Editing an antibody Fv against vitellogenin-1

The target is vitellogenin-1 (vit-1), a yolk protein precursor from Caenorhabditis elegans, and the sequence used here may represent a single domain. The site of interest is a set of strands and neighbouring loops that mixes hydrophobic and charged side chains.

Target sequence: SVCKVQKNQIRTFDDVLYNTPLTTCYSLIAKDCSEEPTFAVLSKKTEKNSEEMIIKVIRGEQEIVAQLQNEEIRVKVDGKKILSEDYSAHQIERLGESDIVIELPEGEVRFDGYTIKTQLPSYSRKNQLCGLCGNNDDESTNEFYTSDNTETKDIEEFHRSYLLKNEECE

Starting Fv: VH: EVQLVQSGAEVKKPGSSVKVSCKASGGTFSTYVISWVRQAPGQGLEWMGVIIPIFGKANYAQKFQGRVTITADESTSTAYMELSSLRSEDTAVYYCARGPNYRTYFDYWGQGTLVTVSS VL: NFMLTQPHSVSESPGKTVTISCTRSSGSIASDYVQWYQQRPGSAPTTVIYEDYQRPSGVPDRFSGSIDSSSNSASLTISGLKTEDEADYYCQSYDSSNHYWVFGGGTKLTVL

Folding the sequences together gives this model.
């Protein structure tokens, strides 16, 4: 299953398309919400009116932040910039000047500054994914569960529940 | 700018519990680690436990396992530490501290909360 | 678990250099990053060195950290001592095997 985020739209793991204008605050794209969480994928806009994004991946005890700078993807692992020859030591693959793949425990995230593709295997156990990409339960109805696990048909409520507001972003 | 503001001083009796809050402003609360560290009068720093709010899971120092509960509320950007079965030796200043990841260090500290346990 | 041992106190005159040691009891000091915190009386700690050698923004370059694998220790060195440097200093490391933050016992620096 693939969740795609680009151009203020999300296509969920269950193939539901909706508009979500990301902000300069991080939003939760997809997270392992099981009893033993292993990853989280977050994203924000670089600027209020930009389609360019910054991605943050929490993977076990690592934080990976990537963004496009000068037409080249720049990667920081635990706050330190790493060079492309060191990517493989961090389970990151460079596909081109502006395109990378970050391994997840059970999948991957592909990012090029403008598009986030989160690919996970078909999930055969209980729905234990959460975020704007939905729960990956192979149902296209009832896709919108807020961060407190409440079903809603209000897309703005759904989006707000995964927005990580603070005083430094809007 | 990151700021951690803790709840006020408390006086407690032995056998009771205390719950200290730590409200964060600035930065992205959910993706940092929040630890609790205490300091008895005239003594050094002692790590109690940690939480990463986005995962909602806490780990505790063995000494406090079973007596401490650390939680986080992402909607209010607030972490909590509750210490139960208080004893006189639990009299200390309790600090929350924030780091950018699980790994290693704290970049911001709260102002501290004095908890006095006396009969 | 390992312990971090620091001298109880050190003193030195203004303008001079002091070194505070932090010795790890088991396992290699190089296996896990070492941090240093400064705590002035009545105040919360602040970070002066992280990840062995790094200074946070606003910390003067007269503060430096080092690792000595042969003595299994880390050191905080403060050159050009000022009276404002008088404080307690704690080293800290992370036990990655047990997911445990370890603090040294602290060192009182007196500037005379």
């Amino acid at each position: 299953s693939v969740c795609k985020v680009q151009k203020n739209q999300i296509r969920t793991f269950d193939d539901v398309l909706y508009n979500t204008p990301l902000t300069t605050c991080y939003s939760l794209i997809a997270k392992d919400c099981s009893e033993e969480p292993t990853f989280a994928v977050l994203s924000k806009k670089t600027e209020k009116n930009s389609e360019e994004m910054i991605i943050k991946v929490i993977r076990g005890e690592q934080e990976i932040v990537a963004q496009l700078q000068n037409e080249e993807i720049r990667v920081k692992v635990d706050g330190k910039k790493i060079l492309s020859e060191d990517y493989s030591a961090h389970q990151i693959e460079r596909l081109g000047e502006s395109d990378i793949v970050i391994e997840l425990p059970e999948g991957e995230v592909r990012f090029d500054g403008y598009t986030i593709k989160t690919q996970l295997p078909s999930y055969s156990r209980k729905n234990q994914l959460c975020g704007l990409c939905g729960n990956n339960d192979d149902e296209s109805t009832n896709e919108f569960y807020t961060s407190d696990n409440t079903e809603t048909k209000d897309i703005e409520e759904f989006h707000r529940s995964y927005l990580l507001k603070n005083e430094e972003c809007e | 700018e990151v700021q951690l503001v803790q709840s006020g001083a408390e006086v407690k009796k032995p056998g009771s519990s205390v719950k200290v809050s730590c409200k964060a402003s600035g930065g992205t609360f959910s993706t940092y680690v929040i630890s609790w560290v205490r300091q008895a009068p005239g003594q050094g720093l002692e790590w109690m436990g940690v939480i990463i709010p986005i995962f909602g899971k806490a780990n505790y120092a063995q000494k406090f396992q079973g007596r401490v509960t650390i939680t986080a509320d992402e909607s209010t950007s607030t972490a909590y530490m509750e210490l139960s079965s208080l004893r006189s030796e639990d009299t200390a200043v309790y600090y929350c501290a924030r780091g950018p990841n699980y790994r290693t260090y704290f970049d911001y500290w709260g102002q501290g909360t004095l908890v006095t346990v006396s009969s | 678990n390992f312990m971090l041992t620091q001298p109880h106190s050190v003193s030195e005159s203004p303008g001079k250099t002091v070194t505070i040691s932090c010795t790890r009891s088991s396992g290699s000091i190089a296996s896990d990053y070492v941090q240093w915190y400064q705590q002035r009386p009545g105040s919360a700690p602040t970070t002066v060195i992280y990840e062995d050698y790094q200074r946070p923004s606003g910390v003067p370059d007269r503060f430096s950290g080092s690792i000595d694998s042969s003595s299994n220790s880390a050191s905080l060195t403060i050159s050009g001592l000022k009276t404002e440097d008088e404080a307690d200093y704690y080293c800290q490391s992370y036990d990655s095997s047990n997911h445990y933050w370890v603090f040294g016992g602290g060192t009182k620096l007196t500037v005379l």

Binder residues are marked HC for the heavy chain or LC for the light chain, and numbering runs sequentially along each chain shown. All structures and effects on binding are computational predictions, not measurements. Each design is made from, and compared with, the working design, meaning the best so far. At first this is the starting Fv, which cannot be placed reliably on the target.

1. The variant HC G26I/T31D/P100H gives no gain in predicted affinity, faring as poorly as the start. It puts a branched hydrophobic residue and an acid into CDR-H1, and replaces a rigid proline in CDR-H3 with histidine. Neither version settles into a trustworthy pose, so there are no contacts to interpret, and the edits are dropped.

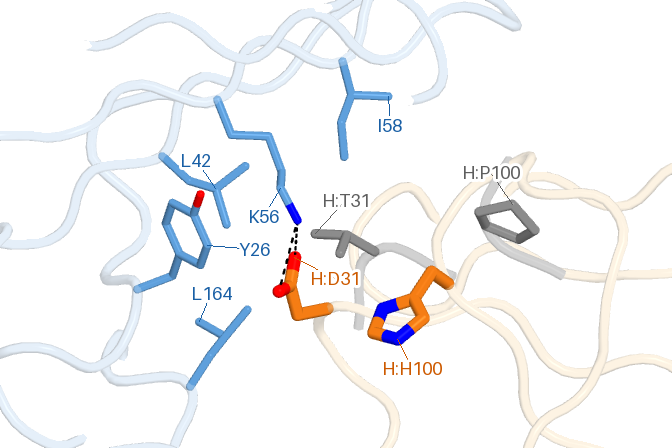
HC T31D/P100H with target Y26, L42, K56, I58 and L164, showing old side chains in gray, new ones in orange and target residues in blue. In every panel, a dashed line is a polar contact in that particular model; the description keeps to bonds found in a majority of the models.

2. Following HC I54W/F55L and LC E51D, predicted binding remains just as poor. The aromatic ring in CDR-H2 effectively moves back one position and grows, while an acid in CDR-L2 shortens. With the placement still uncertain, this says little about what these positions prefer. The starting Fv remains the working design.

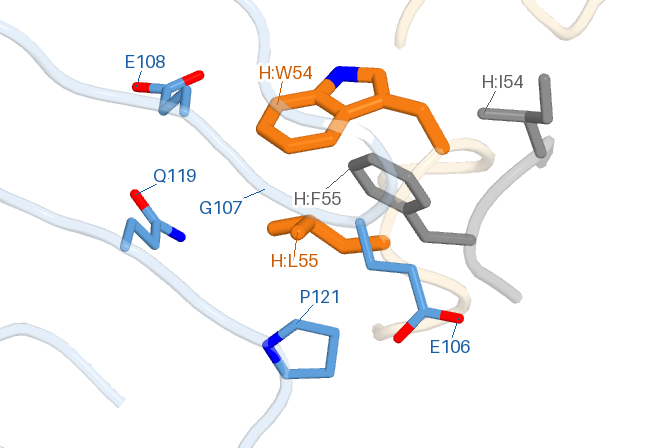
HC I54W/F55L with target E106, E108, Q119 and P121, the old binder superimposed on the new pose.

3. For the HC I52R/G99S/Y105A variant, predicted affinity improves greatly. A credible pose emerges, in which HC R52 of CDR-H2 rests against target I58 on a strand. Arginine can suit such a spot, since its long stem can cover a hydrophobic residue while its charged tip complements an acidic neighbourhood. In CDR-H3, HC S99 and A105 make no lasting contact, although replacing a flexible glycine and a bulky tyrosine may reshape the loop. The credit cannot be divided, and all three edits enter the working design.

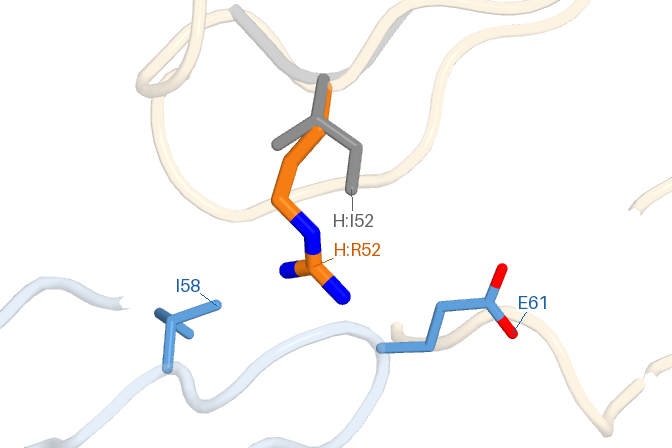
HC I52R with target I58 and E61.

4. Relative to the working design, HC R52M/Y102R weakens the modelled association. Methionine still lies against target I58, and the new CDR-H3 arginine meets target E61 as the tyrosine did. HC R103 gains a salt bridge to target E61, but LC Y94 loses its hydrogen bond and packing there, and LC Y33 loses its hydrogen bond to target K80. The loosened light chain contacts may outweigh the gains, though either edit could be responsible. Neither is kept.

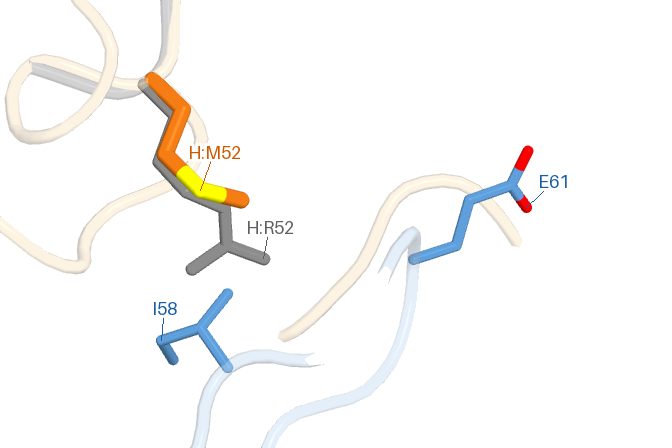
HC R52M with target I58 and E61.

5. The HC G27K variant shows essentially unchanged predicted binding. The CDR-H1 glycine makes a backbone hydrogen bond to target N166, whereas lysine leans on target L164 and pairs its backbone with that of target K165. HC E74 gains a salt bridge to target K31, while hydrogen bonds from HC G26 to target E167 and HC T31 to target K56 disappear. This looks like an even trade, and the working design keeps glycine.

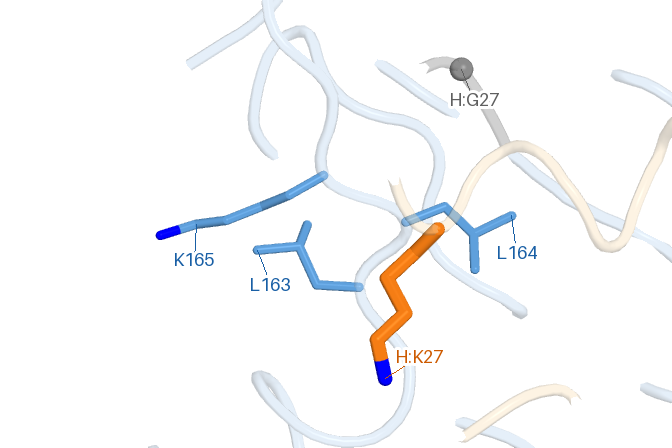
HC G27K with target L163, L164 and K165, the old binder superimposed on the new pose.

6. HC P100R is expected to lower affinity for the target. The CDR-H3 proline only grazes target E63, while arginine forms a salt bridge with it and also reaches target D78. HC N101 gains hydrogen bonds too, although LC Y33 loses its bond to target K80. These mostly attractive changes do not explain the decline. Ordering a long charged side chain and stripping away its water may cost more than the salt bridge returns. The edit is discarded.

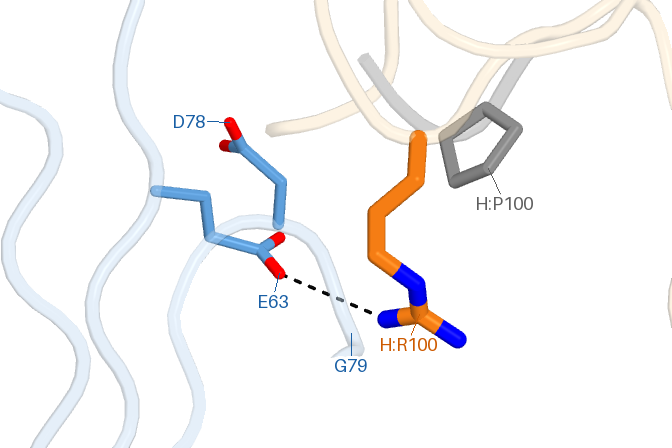
HC P100R with target E63, D78 and G79.

7. The variant LC N98L brings a loss in predicted affinity. Neither asparagine nor leucine at this CDR-L3 position touches the target consistently, so the effect is presumably indirect. HC N101 gains contacts along target E61 to E63, while HC T31 leaves target I58 and the hydrogen bond from LC Y33 to target K80 breaks. That bond also disappears in designs 4 and 6, a suggestive pattern that falls short of proof. Asparagine stays.

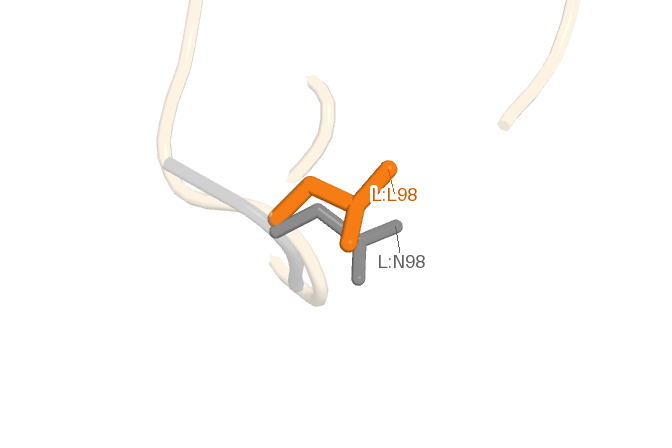
LC N98L, with no target residue near enough to draw.

8. Following HC T28Y/A105P and LC Y53N, predicted binding is enhanced. In CDR-H1, threonine touches only target L164. Tyrosine spreads across target Y26, L164 and N166, and hydrogen bonds to target N166 and the backbone of target Y26. A broad ring with a polar tip suits loops offering both greasy surface and hydrogen bond partners. Elsewhere, HC I54 gains packing with target I58 and HC R103 a salt bridge to target E61, while HC G27 and T31 lose hydrogen bonds. HC P105 and LC N53 have no persistent target contact, making the tyrosine the most visible explanation, though it is not tested alone. All three edits join the working design.

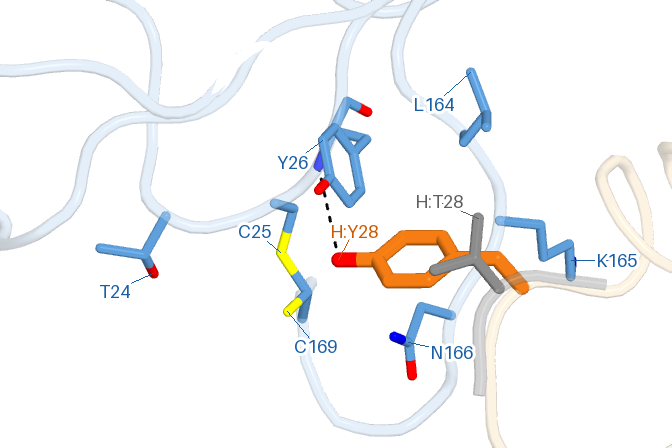
HC T28Y with target residues including Y26, L164, N166 and C169.

9. For the HC T31L/Y108S variant, computed affinity declines. Threonine in CDR-H1 touches target I58, whereas leucine reaches target L42, K56 and L164, a plausible match for two leucines and a lysine's hydrocarbon stem. However, HC I54 loses its hold on target L42 and I58, so the new packing comes at a price. HC position 108 makes no steady contact before or after, but its tyrosine may support the base of CDR-H3. The two effects cannot be separated here, and the pair is set aside.

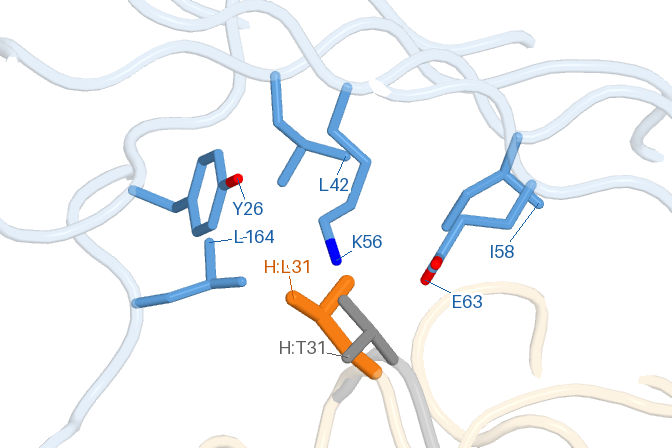
HC T31L with target residues including L42, K56, I58 and L164.

10. Relative to the working design, HC T31L with LC S96R/Y100G leaves the modelled association about the same. Leucine again exchanges target I58 for target L42, K56 and L164, and neither CDR-L3 position engages the target before or after. HC R52 gains a salt bridge to target E63 as HC R103 loses its bridge to target E61. The contrast with design 9 suggests that the accompanying edits matter, since the leucine's own contacts are alike. The working design is unchanged.

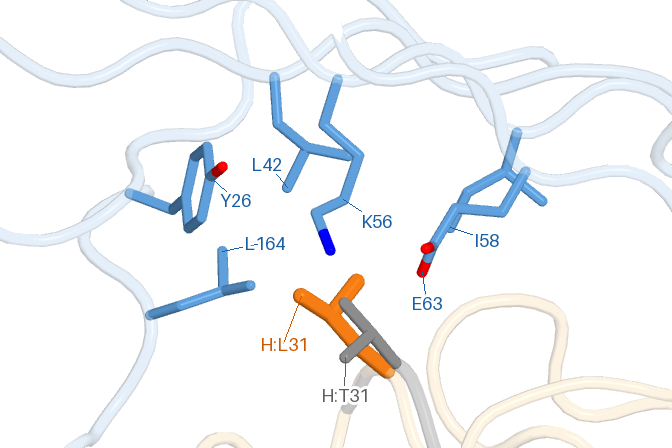
HC T31L amid target Y26, L42, K56, I58, E63 and L164.

11. The HC T31I variant shows reduced predicted binding. Isoleucine keeps threonine's contact with target I58 and adds target L42, K56 and L164. Its neighbours give ground, however: HC Y28 loses its hydrogen bond to target N166, HC S30 leaves target L164, and HC I54 leaves target I58. This lone edit shows that extra hydrophobic contact here is not enough, perhaps because it competes for surface the binder already covers. It is not retained.

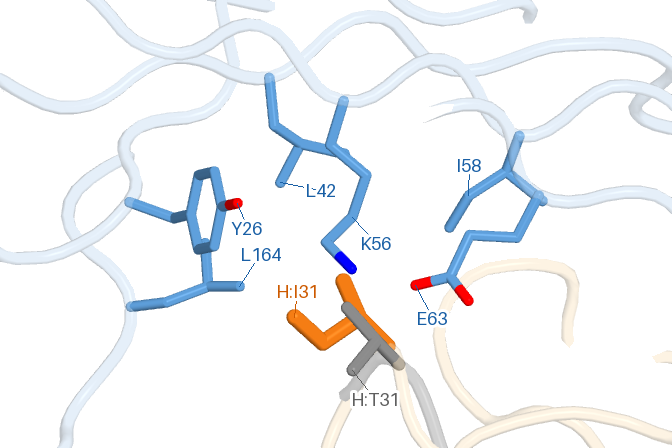
HC T31I with target residues including L42, K56, I58 and L164.

12. HC T31I/P100E with LC Q54E/S96R is expected to leave affinity roughly intact. Isoleucine now keeps target I58 and adds only target K56. Glutamate, like the proline it replaces, merely brushes target E63, and the edited light chain positions stay out of steady contact. The salt bridge from HC R52 to target E63 again appears as that from HC R103 to target E61 goes. Something among the added edits seems to offset the isoleucine's cost, but none is carried forward.

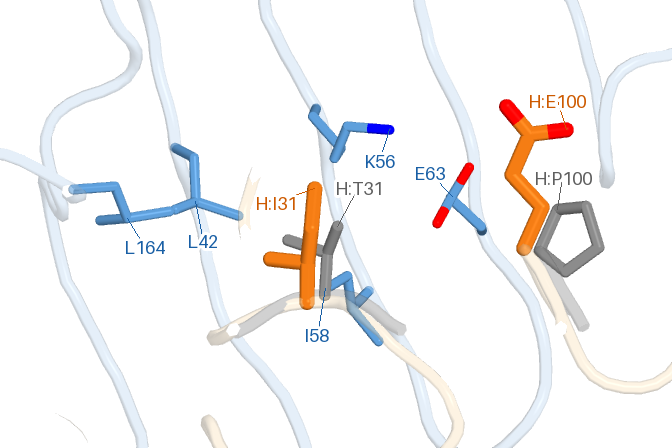
HC T31I/P100E with target L42, K56, I58, E63 and L164.

13. The variant LC N98L, now made on the updated working design, gives about equal predicted affinity. Once more, neither side chain engages the target. HC R103 switches its salt bridge from target E61 to target D78, LC Y33 gains packing with target K80, and HC Y28 reaches target C169, while HC I54 slips off target I58. An edit that is costly in design 7 is thus neutral in another background. It is again left out.

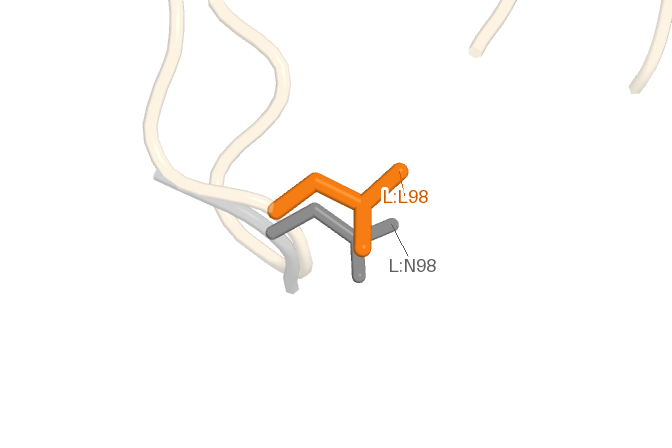
LC N98L, with no target residue within drawing range.

14. Following HC T31L/P100E, predicted binding is slightly enhanced. Leucine again trades target I58 for target L42, K56 and L164, and glutamate, like proline, scarcely meets target E63. HC R52 forms its salt bridge to target E63, and HC F55 gains target K31 and A40. Against this, HC Y28 loses its hydrogen bond to target N166, HC I54 its packing with target I58, and HC R103 its bridge to target E61. Glutamate may act through loop shape or local charge, but neither edit is tested alone, and the HC R52 bridge also forms without it in design 10. Both edits are kept.

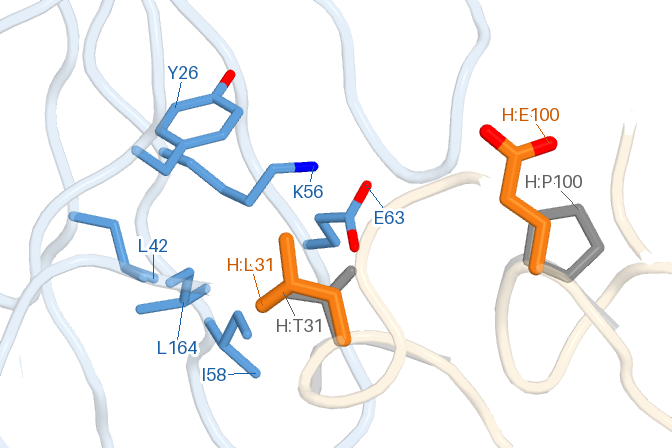
HC T31L/P100E with target Y26, L42, K56, I58, E63 and L164.

Design 14 is the best overall, with a confidently modelled interface and far better predicted binding than the start. It carries HC T28Y/T31L/I52R/G99S/P100E/Y105P and LC Y53N, accumulated through designs 3, 8 and 14.

Final Fv: VH: EVQLVQSGAEVKKPGSSVKVSCKASGGYFSLYVISWVRQAPGQGLEWMGVIRPIFGKANYAQKFQGRVTITADESTSTAYMELSSLRSEDTAVYYCARSENYRTPFDYWGQGTLVTVSS VL: NFMLTQPHSVSESPGKTVTISCTRSSGSIASDYVQWYQQRPGSAPTTVIYEDNQRPSGVPDRFSGSIDSSSNSASLTISGLKTEDEADYYCQSYDSSNHYWVFGGGTKLTVL

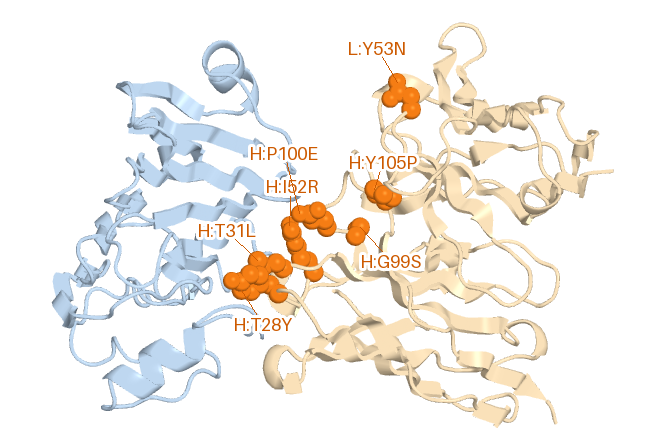
The whole final complex, with the target in pale blue, the binder in pale orange and side chains that differ from the start as orange spheres.

Against this target, the predictions favor hydrophobic coverage of the strands and adjoining loops. That means a tyrosine at HC 28 across target Y26, L164 and N166, an aliphatic residue at HC 54 on target L42, and an aromatic ring at HC 55 over target K31, P37, F39, A40 and I58. At HC 52 they favor arginine, which both covers target I58 and pairs with target E63. Leucine at HC 31 fits target L42, K56 and L164, but comes out ahead only alongside HC E100, and only slightly.

Polar contacts inherited from the starting sequence surround this core. HC K57 pairs with target E36, LC E51 and Y33 meet target K80, HC N101 and R103 meet target D78, and HC Y102, LC Y94 and LC H99 gather around target E61. Most are never varied, so their side chains are compatible with the site without being shown to be optimal.

The predictions disfavor arginine at HC 100, isoleucine alone at HC 31, and the pairs HC R52M/Y102R and HC T31L/Y108S, and they find no benefit in leucine at LC 98. A new salt bridge or extra packing is best judged together with what the rest of the interface gives up.